The target is Cell death in tomato 1, from Pleosporales.

Target sequence: MQFTTTSAITLLAFASSAAASPLAARQDALQDWQVTDLAVSVPMGRPGSYPWGTLKANITDPNAINLGTSSDGSQMIVPAGSKGVNCEAKWYINGDSPIGRAWPCDATSNGYWFMHVYEGTNGFSSSNFDLKFTRVAEKIHLDTQYKATFEAKGHFDSRGGLGGVCSAGECNWGLLQSKKPFKITPSKV

Starting binder sequence: MSEREIMEAKLKKMGLDYDDVVAAIMIRGVVIVEDKKGKVMYFKEDENGKIKRIKESEVKKYL

Predicted complex (target, then binder):
Amino acid sequence: MQFTTTSAITLLAFASSAAASPLAARQDALQDWQVTDLAVSVPMGRPGSYPWGTLKANITDPNAINLGTSSDGSQMIVPAGSKGVNCEAKWYINGDSPIGRAWPCDATSNGYWFMHVYEGTNGFSSSNFDLKFTRVAEKIHLDTQYKATFEAKGHFDSRGGLGGVCSAGECNWGLLQSKKPFKITPSKV
Amino acid sequence: MSEREIMEAKLKKMGLDYDDVVAAIMIRGVVIVEDKKGKVMYFKEDENGKIKRIKESEVKKYL
């Protein structure tokens, strides 16, 4: 009979209980975000053509987010599976670009998402760019706002995750089916 | 540079005039181009942006 093993288990359980309580779900490592859709449409600028480029994306955060504990003891949990839907950039193709602006996604119940477009490898084009997604997870309870901000950035180009066709004075790019979901690593800001 | 100018420069690396091209498909660095005479040409772009002509039989190894 191994009393020393039983004593060691009891000590570990007690230490684990004391150490685990204050760091529960709030300290779990973040799972990657999932870009589930990405579509880019740009005209080549023929006279009389529609002069707007568009870039539209959907993203899912599979993480549940613990925003802390309220004064009444409630845990402020934002459920897993928040979605940034219809994150859309739209820019005038003649002399403008989508870079340097925050682009909104559809409203959510527990915060919001937005997107930034950055240059890709050696510049920006409709088939070569970086996207940064920003998520604000938030709850209001007893007149107190709880929130945390996260971001993730990924690279998209026609040599990797994008494929598409240029014809009839227009290019259309999309995230390849074999690359969905396109995973990007989030971090807390 | 405009999207058209970028495409014009890319096609020039392939030895192609933008005004002669009807369609281009781009997937995993493979570029498939049809000209206005119906000729189909195949290219591969590497990580550095260098583009080389390839045979149709070579396309599937990149897809």
């Amino acid at each position: 009979m191994q009393f020393t093993t039983t004593s060691a288990i009891t000590l570990l359980a007690f230490a684990s209980s004391a150490a685990a309580s204050p760091l529960a779900a709030r300290q779990d490592a973040l799972q990657d975000w999932q870009v589930t859709d990405l579509a880019v449409s740009v005209p080549m600028g023929r006279p009389g053509s529609y002069p707007w480029g568009t870039l539209k994306a959907n993203i899912t955060d599979p993480n549940a987010i613990n925003l802390g504990t309220s004064s009444d003891g409630s845990q402020m949990i934002v459920p897993a599976g928040s979605k940034g839907v219809n994150c859309e950039a739209k820019w005038y193709i003649n002399g403008d670009s989508p870079i340097g602006r925050a682009w909104p996604c559809d409203a959510t119940s527990n915060g919001y998402w937005f997107m930034h477009v950055y240059e890709g490898t050696n510049g920006f084009s409709s088939s070569n760019f970086d996207l940064k997604f920003t998520r604000v997870a938030e709850k209001i309870h007893l007149d107190t706002q709880y929130k945390a901000t996260f971001e993730a950035k990924g690279h998209f180009d026609s040599r990797g995750g994008l494929g598409g066709v240029c014809s009839a004075g227009e290019c259309n790019w999309g995230l390849l089916q074999s690359k969905k979901p396109f995973k990007i690593t989030p971090s807390k800001v | 540079m405009s999207e058209r100018e970028i495409m014009e420069a890319k096609l020039k690396k392939m030895g192609l005039d933008y005004d002669d091209v009807v369609a281009a498909i781009m997937i995993r660095g493979v570029v498939i181009v049809e000209d206005k005479k119906g000729k189909v040409m195949y290219f591969k772009e590497d990580e550095n942006g260098k583009i080389k002509r390839i045979k149709e039989s070579e396309v599937k190894k990149y897809l």

Every structure described here, and every gain, loss or tie, is computed rather than measured.

## Mutant 1: R28I

Binder loop residue R28 makes a backbone hydrogen bond with the target's S158, rests against L176 and hydrogen-bonds to S178. What happens when it becomes isoleucine?

Prediction: The mutant binds about as well as the parent, the starting design, which stays. I28 keeps the backbone bond and the L176 contact but loses S178, so that polar contact seems dispensable.

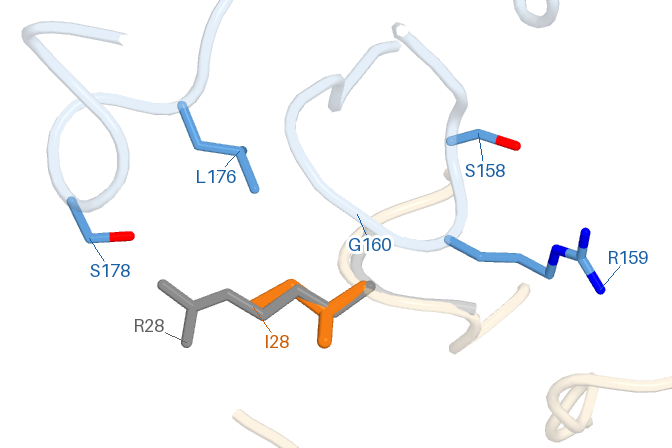
R28I near target S158, L176 and S178, with the old side chain gray, the new one orange and target residues blue. Throughout, dashed lines are the polar contacts of just the one model drawn; a bond that most other predictions lack is treated as absent in the text.

## Mutant 2: E47K

E47, in another binder loop, hydrogen-bonds through its backbone to the target's R159. Does reversing its charge matter?

Prediction: Binding is essentially unchanged, and E47 stays. Lysine makes the same bond, probably because the main chain does the work.

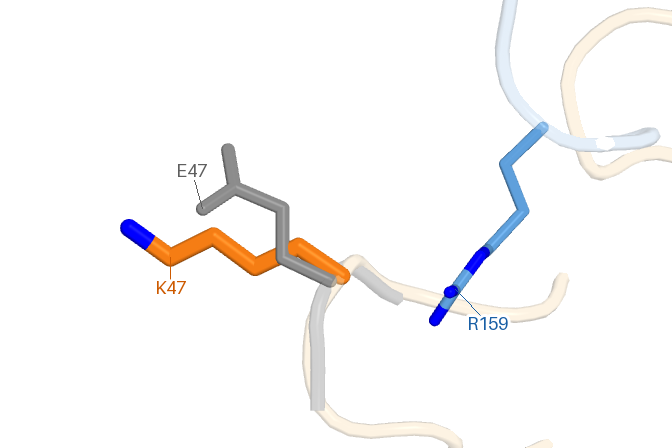
E47K beside target R159.

## Mutant 3: E3K

In the binder's first helix, E3 lies against target V42, M44, S125 and S126, and hydrogen-bonds to S126, including its backbone. What does a charge reversal do here?

Prediction: E3K is predicted to bind far worse and is discarded. The model cannot place this binder reliably. Glutamate accepts hydrogen bonds whereas lysine's amine donates them, so the link to S126 is a likely casualty.

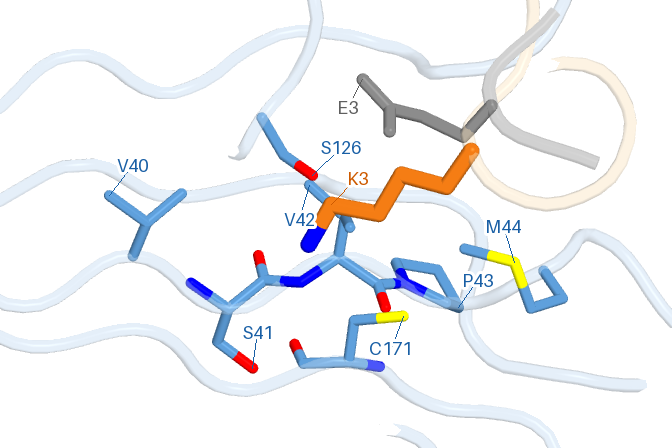
E3K laid onto the parent's pose, near target V42, M44 and S126.

## Mutant 4: E3N

Asparagine can both accept and donate hydrogen bonds. Can it take over the contacts of binder E3 with target S126 and its neighbours?

Prediction: This mutant comes out far behind, again without a dependable docking position, and E3 stays. Asparagine is shorter and uncharged, so reach, charge or both may matter.

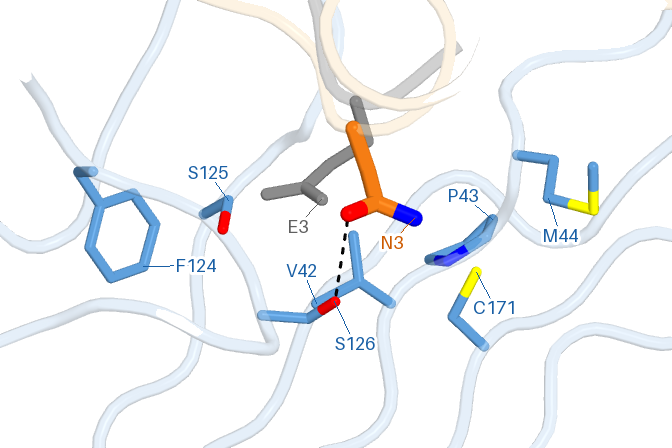
E3N among target V42, M44, S125 and S126.

## Mutant 5: G29D

Binder loop residue G29 shares a backbone hydrogen bond with target S158, next to the positively charged R159. What follows from putting aspartate there?

Prediction: G29D is predicted to bind worse and is not kept. D29 forms a salt bridge with target R159, but binder positions 28 and 29 both lose their backbone bonds to S158. Binder E47 lets go of R159, E45 trades packing against it for a backbone bond, and M26 gains contact with target C166. The loop may need glycine's backbone freedom more than a charge pair.

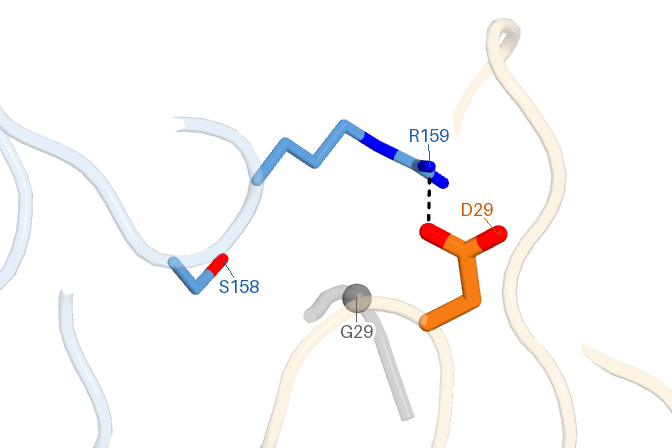
G29D beside target S158 and R159.

## Mutant 6: G49E/E56K

G49, in the binder's fourth strand, only grazes target R159, while E56, in its second helix, has no lasting contact with the target. How does changing both play out?

Prediction: The pair comes out ahead and becomes the parent. E49 merely brushes target T121, N122 and R159, and K56 stays clear, so the contacts do not explain the gain. An acid near R159 might help, as might an effect on the binder's fold, but neither mutation can be credited alone.

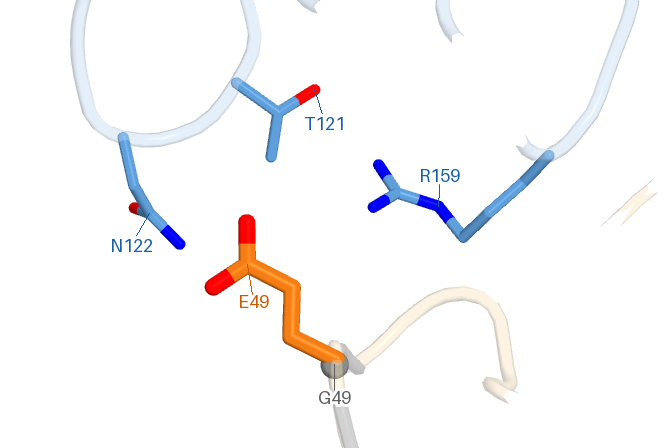
G49E near target T121, N122 and R159.

## Mutant 7: V22K

V22, in the binder's first strand, is at the fringe of target C166, S167 and A168. What does lysine do in its place?

Prediction: The mutant is predicted to bind better, and K22 joins E49 and K56 in the parent. It skirts the same residues just as loosely, leaving the cause unclear. Lysine may simply suit a solvent-facing edge better than valine.

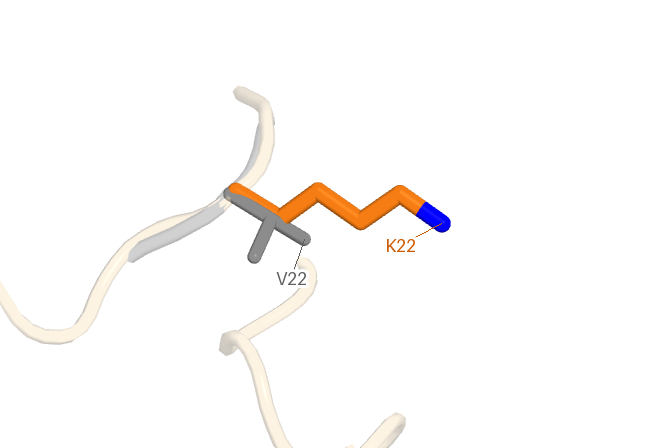
V22K, with no target residue close enough to be drawn.

## Mutant 8: E3K/E49D

Binder E3 still holds target S126 and lies against V42, M44 and S125, while E49 lightly contacts T121, N122 and R159. What if the first becomes lysine and the second a shorter acid?

Prediction: The mutant falls far behind, with no trustworthy placement, and is dropped. E3K alone did as much to the starting design, so it could account for this result; the effect of E49D is unknown.

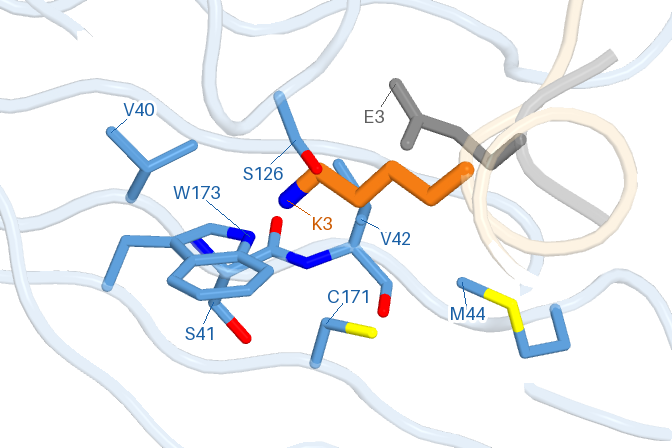
E3K laid onto the parent's pose, near target V42, M44, S126 and W173.

## Mutant 9: G29N

Binder G29 retains its backbone bond to target S158. How does asparagine, aspartate's neutral counterpart, fare there?

Prediction: It is expected to bind far worse, and G29 stays. No convincing bound arrangement emerges. Both substitutions suggest that this loop accommodates a side chain poorly. Aspartate's salt bridge may have softened the cost, though the two were tried on different parents.

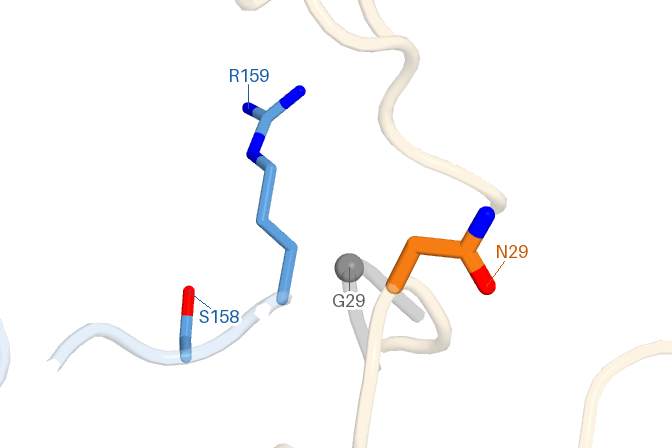
G29N beside target S158 and R159.

## Mutant 10: E3H

Histidine offers a polar ring. Can it fill the place of binder E3 among target V42, M44, S125 and S126?

Prediction: E3H comes out far behind and is set aside, its position on the target uncertain. A rigid, mostly neutral ring probably cannot reproduce the way a flexible carboxylate meets S126.

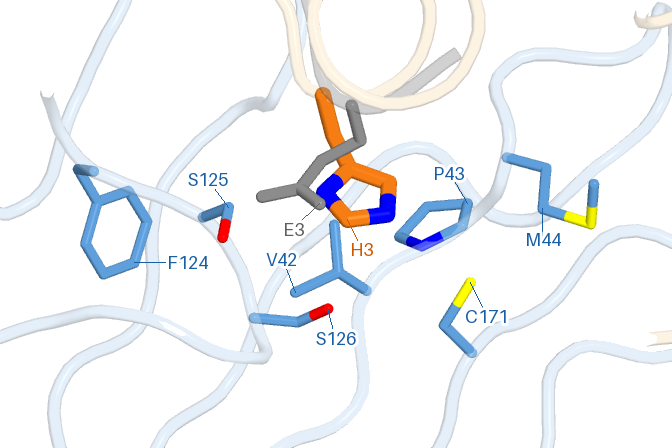
E3H among target V42, M44, S125 and S126.

## Mutant 11: E3N

The parent now carries V22K/G49E/E56K, with binder E3 still bonded to target S126. How does asparagine do in this background?

Prediction: Once more it is predicted to bind far worse, with no reliable docking, and E3 remains. The gains elsewhere apparently cannot replace what glutamate supplies.

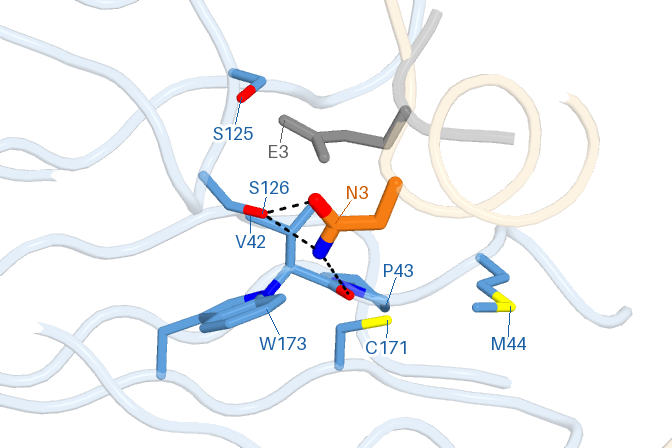
E3N near target V42, M44, S125 and S126.

## Mutant 12: M26F

M26, in the binder's first strand, pairs its backbone with target G164 and leans its side chain on W173. What does phenylalanine make of this spot?

Prediction: M26F comes out ahead and is carried into the parent. F26 keeps both interactions and also contacts target C166. A flat aromatic ring plausibly covers this nonpolar patch more fully than methionine. The gain comes even though binder M7 loses its packing against C166 and R28 its backbone bond to S158.

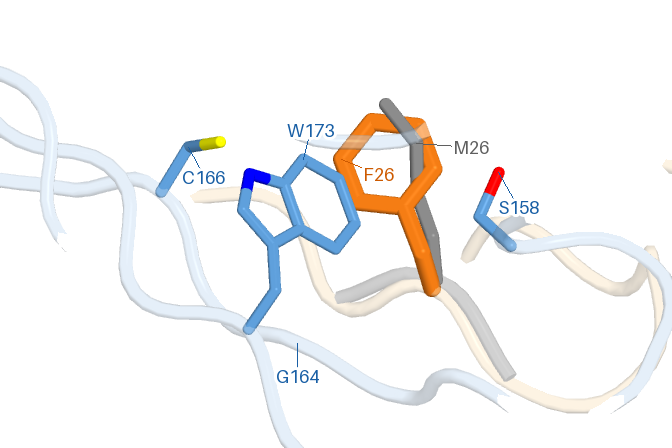
M26F with target S158, G164, C166 and W173.

## Mutant 13: A24G

In the same binder strand, A24 makes a backbone hydrogen bond with target C166. Does removing its methyl group change anything?

Prediction: The two designs finish about level, and A24 stays. G24 makes the same bond, suggesting that this position contributes mainly through strand pairing.

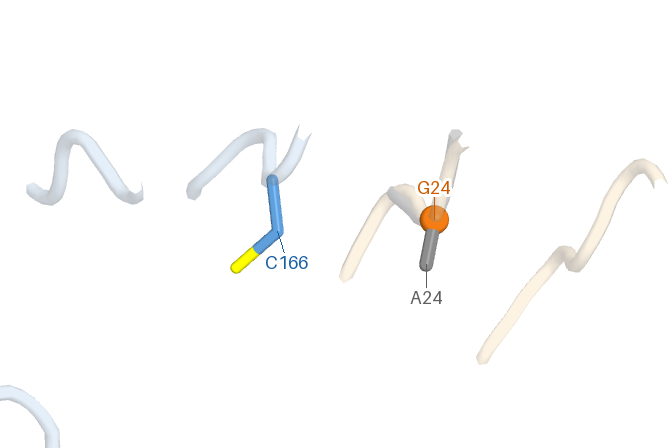
A24G beside target C166.

## Mutant 14: M7F/F26L

M7, in the binder's first helix, now only brushes target M44, C166, C171 and W173. F26 lies against C166 and W173 and pairs with G164. What if the aromatic ring moves to position 7, leaving leucine at 26?

Prediction: The mutant is predicted to bind far worse and is not adopted. F7 meets target M44 and C166, while L26 keeps G164 and W173 but loses C166. Binder E3 exchanges target S125 for C171, Y18 bonds to the backbone of A168, and R28 settles against L176. A displaced helix or poorer filling at 26 could be responsible; the two mutations cannot be separated.

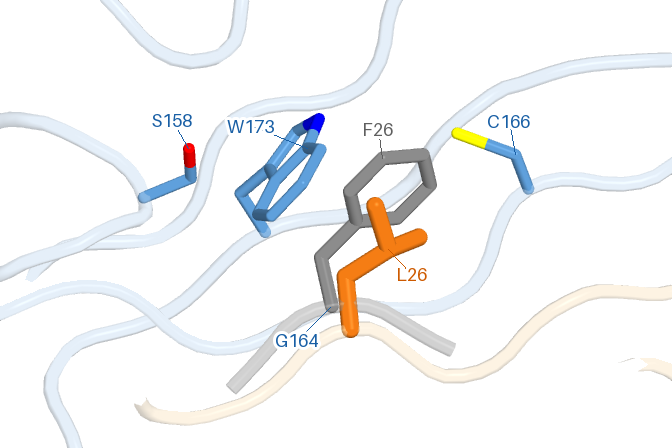
F26L with target S158, G164, C166 and W173.

## Mutant 15: R4Y/M7Q

Binder R4 rests against target M44, and M7, a helical turn along, loosely borders M44, C166, C171 and W173. How do tyrosine and glutamine fare in these places?

Prediction: They come out far behind, and the parent stands. Y4 contacts target M44 and R46 and makes a backbone bond with M44; Q7 lies against M44, C166 and C171. Binder Y18 and D19 also reach R46, the latter by a salt bridge, but E3 again loses target S125. The new contacts may reflect a less favorable seating of the helix, or glutamine may be too polar for its surroundings. Neither mutation is tested alone.

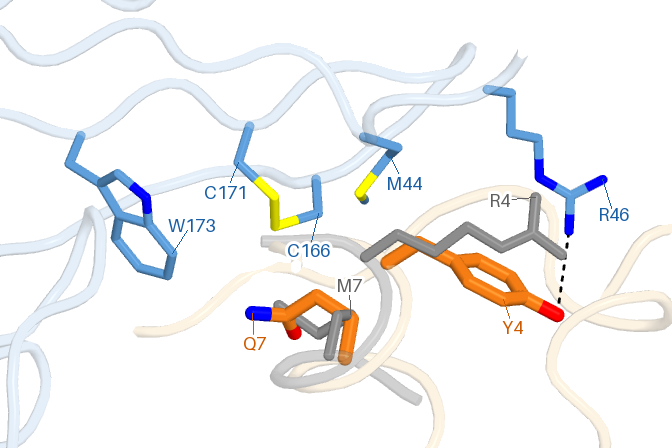
R4Y/M7Q near target M44, R46, C166, C171 and W173.

## Mutant 16: R28W

In the current parent, binder R28 makes only glancing contact with target S158, R159, G160, L162, L176 and S178. What does tryptophan do with that space?

Prediction: R28W is predicted to bind worse, so R28 stays. W28 lies against target L176 and K179, and these contacts do not explain the loss. Since isoleucine was tolerated in the starting design, the ring's bulk is a likelier problem than the missing charge.

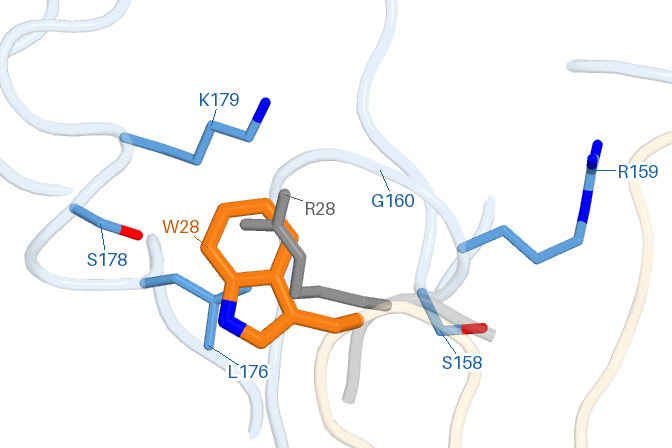
R28W near target S158, L176, S178 and K179.

## What the target wants

The best design overall carries V22K/M26F/G49E/E56K. It is predicted to bind far better than the starting design, and its interface is modelled with confidence.

Final binder sequence: MSEREIMEAKLKKMGLDYDDVKAAIFIRGVVIVEDKKGKVMYFKEDENEKIKRIKKSEVKKYL

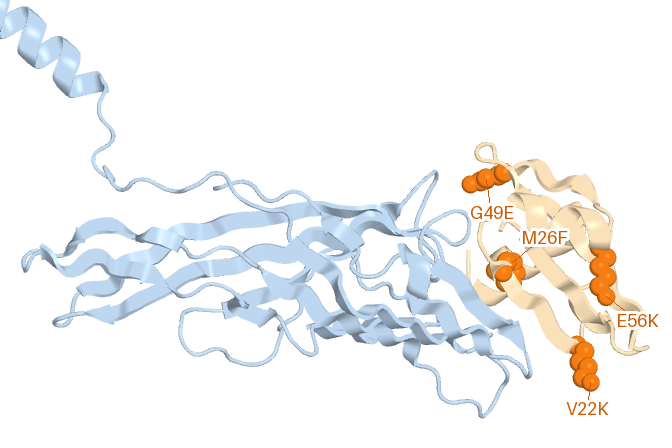
The final complex, with the target pale blue, the binder pale orange and the side chains that differ from the start as orange spheres.

The predictions favor a binder strand paired with target G164 to C166 through the backbones of positions 24 and 26. Alanine or glycine serves at 24, while phenylalanine is preferred to methionine at 26, against target C166 and W173. Binder I25 and I27 add nonpolar contacts with target V165 and L176, though neither was varied.

On one side of that strand, the predictions favor glutamate at binder position 3, bonded to target S126; lysine, asparagine and histidine are all strongly disfavored. Binder R4 and Y18 rest against target M44 nearby. On the other side they favor glycine at 29, bonded to target S158, over aspartate or asparagine. Binder E45, also never varied, makes a salt bridge with target R159.

The margins allow more freedom. Binder position 47 tolerates lysine, and 28 tolerates isoleucine but does worse with tryptophan. K22 and the E49/K56 pair improve predicted binding without firm contacts. The predictions advise against both double mutations involving binder M7, and against trusting a new salt bridge or extra packing when it disturbs the interactions around target S125 or S158.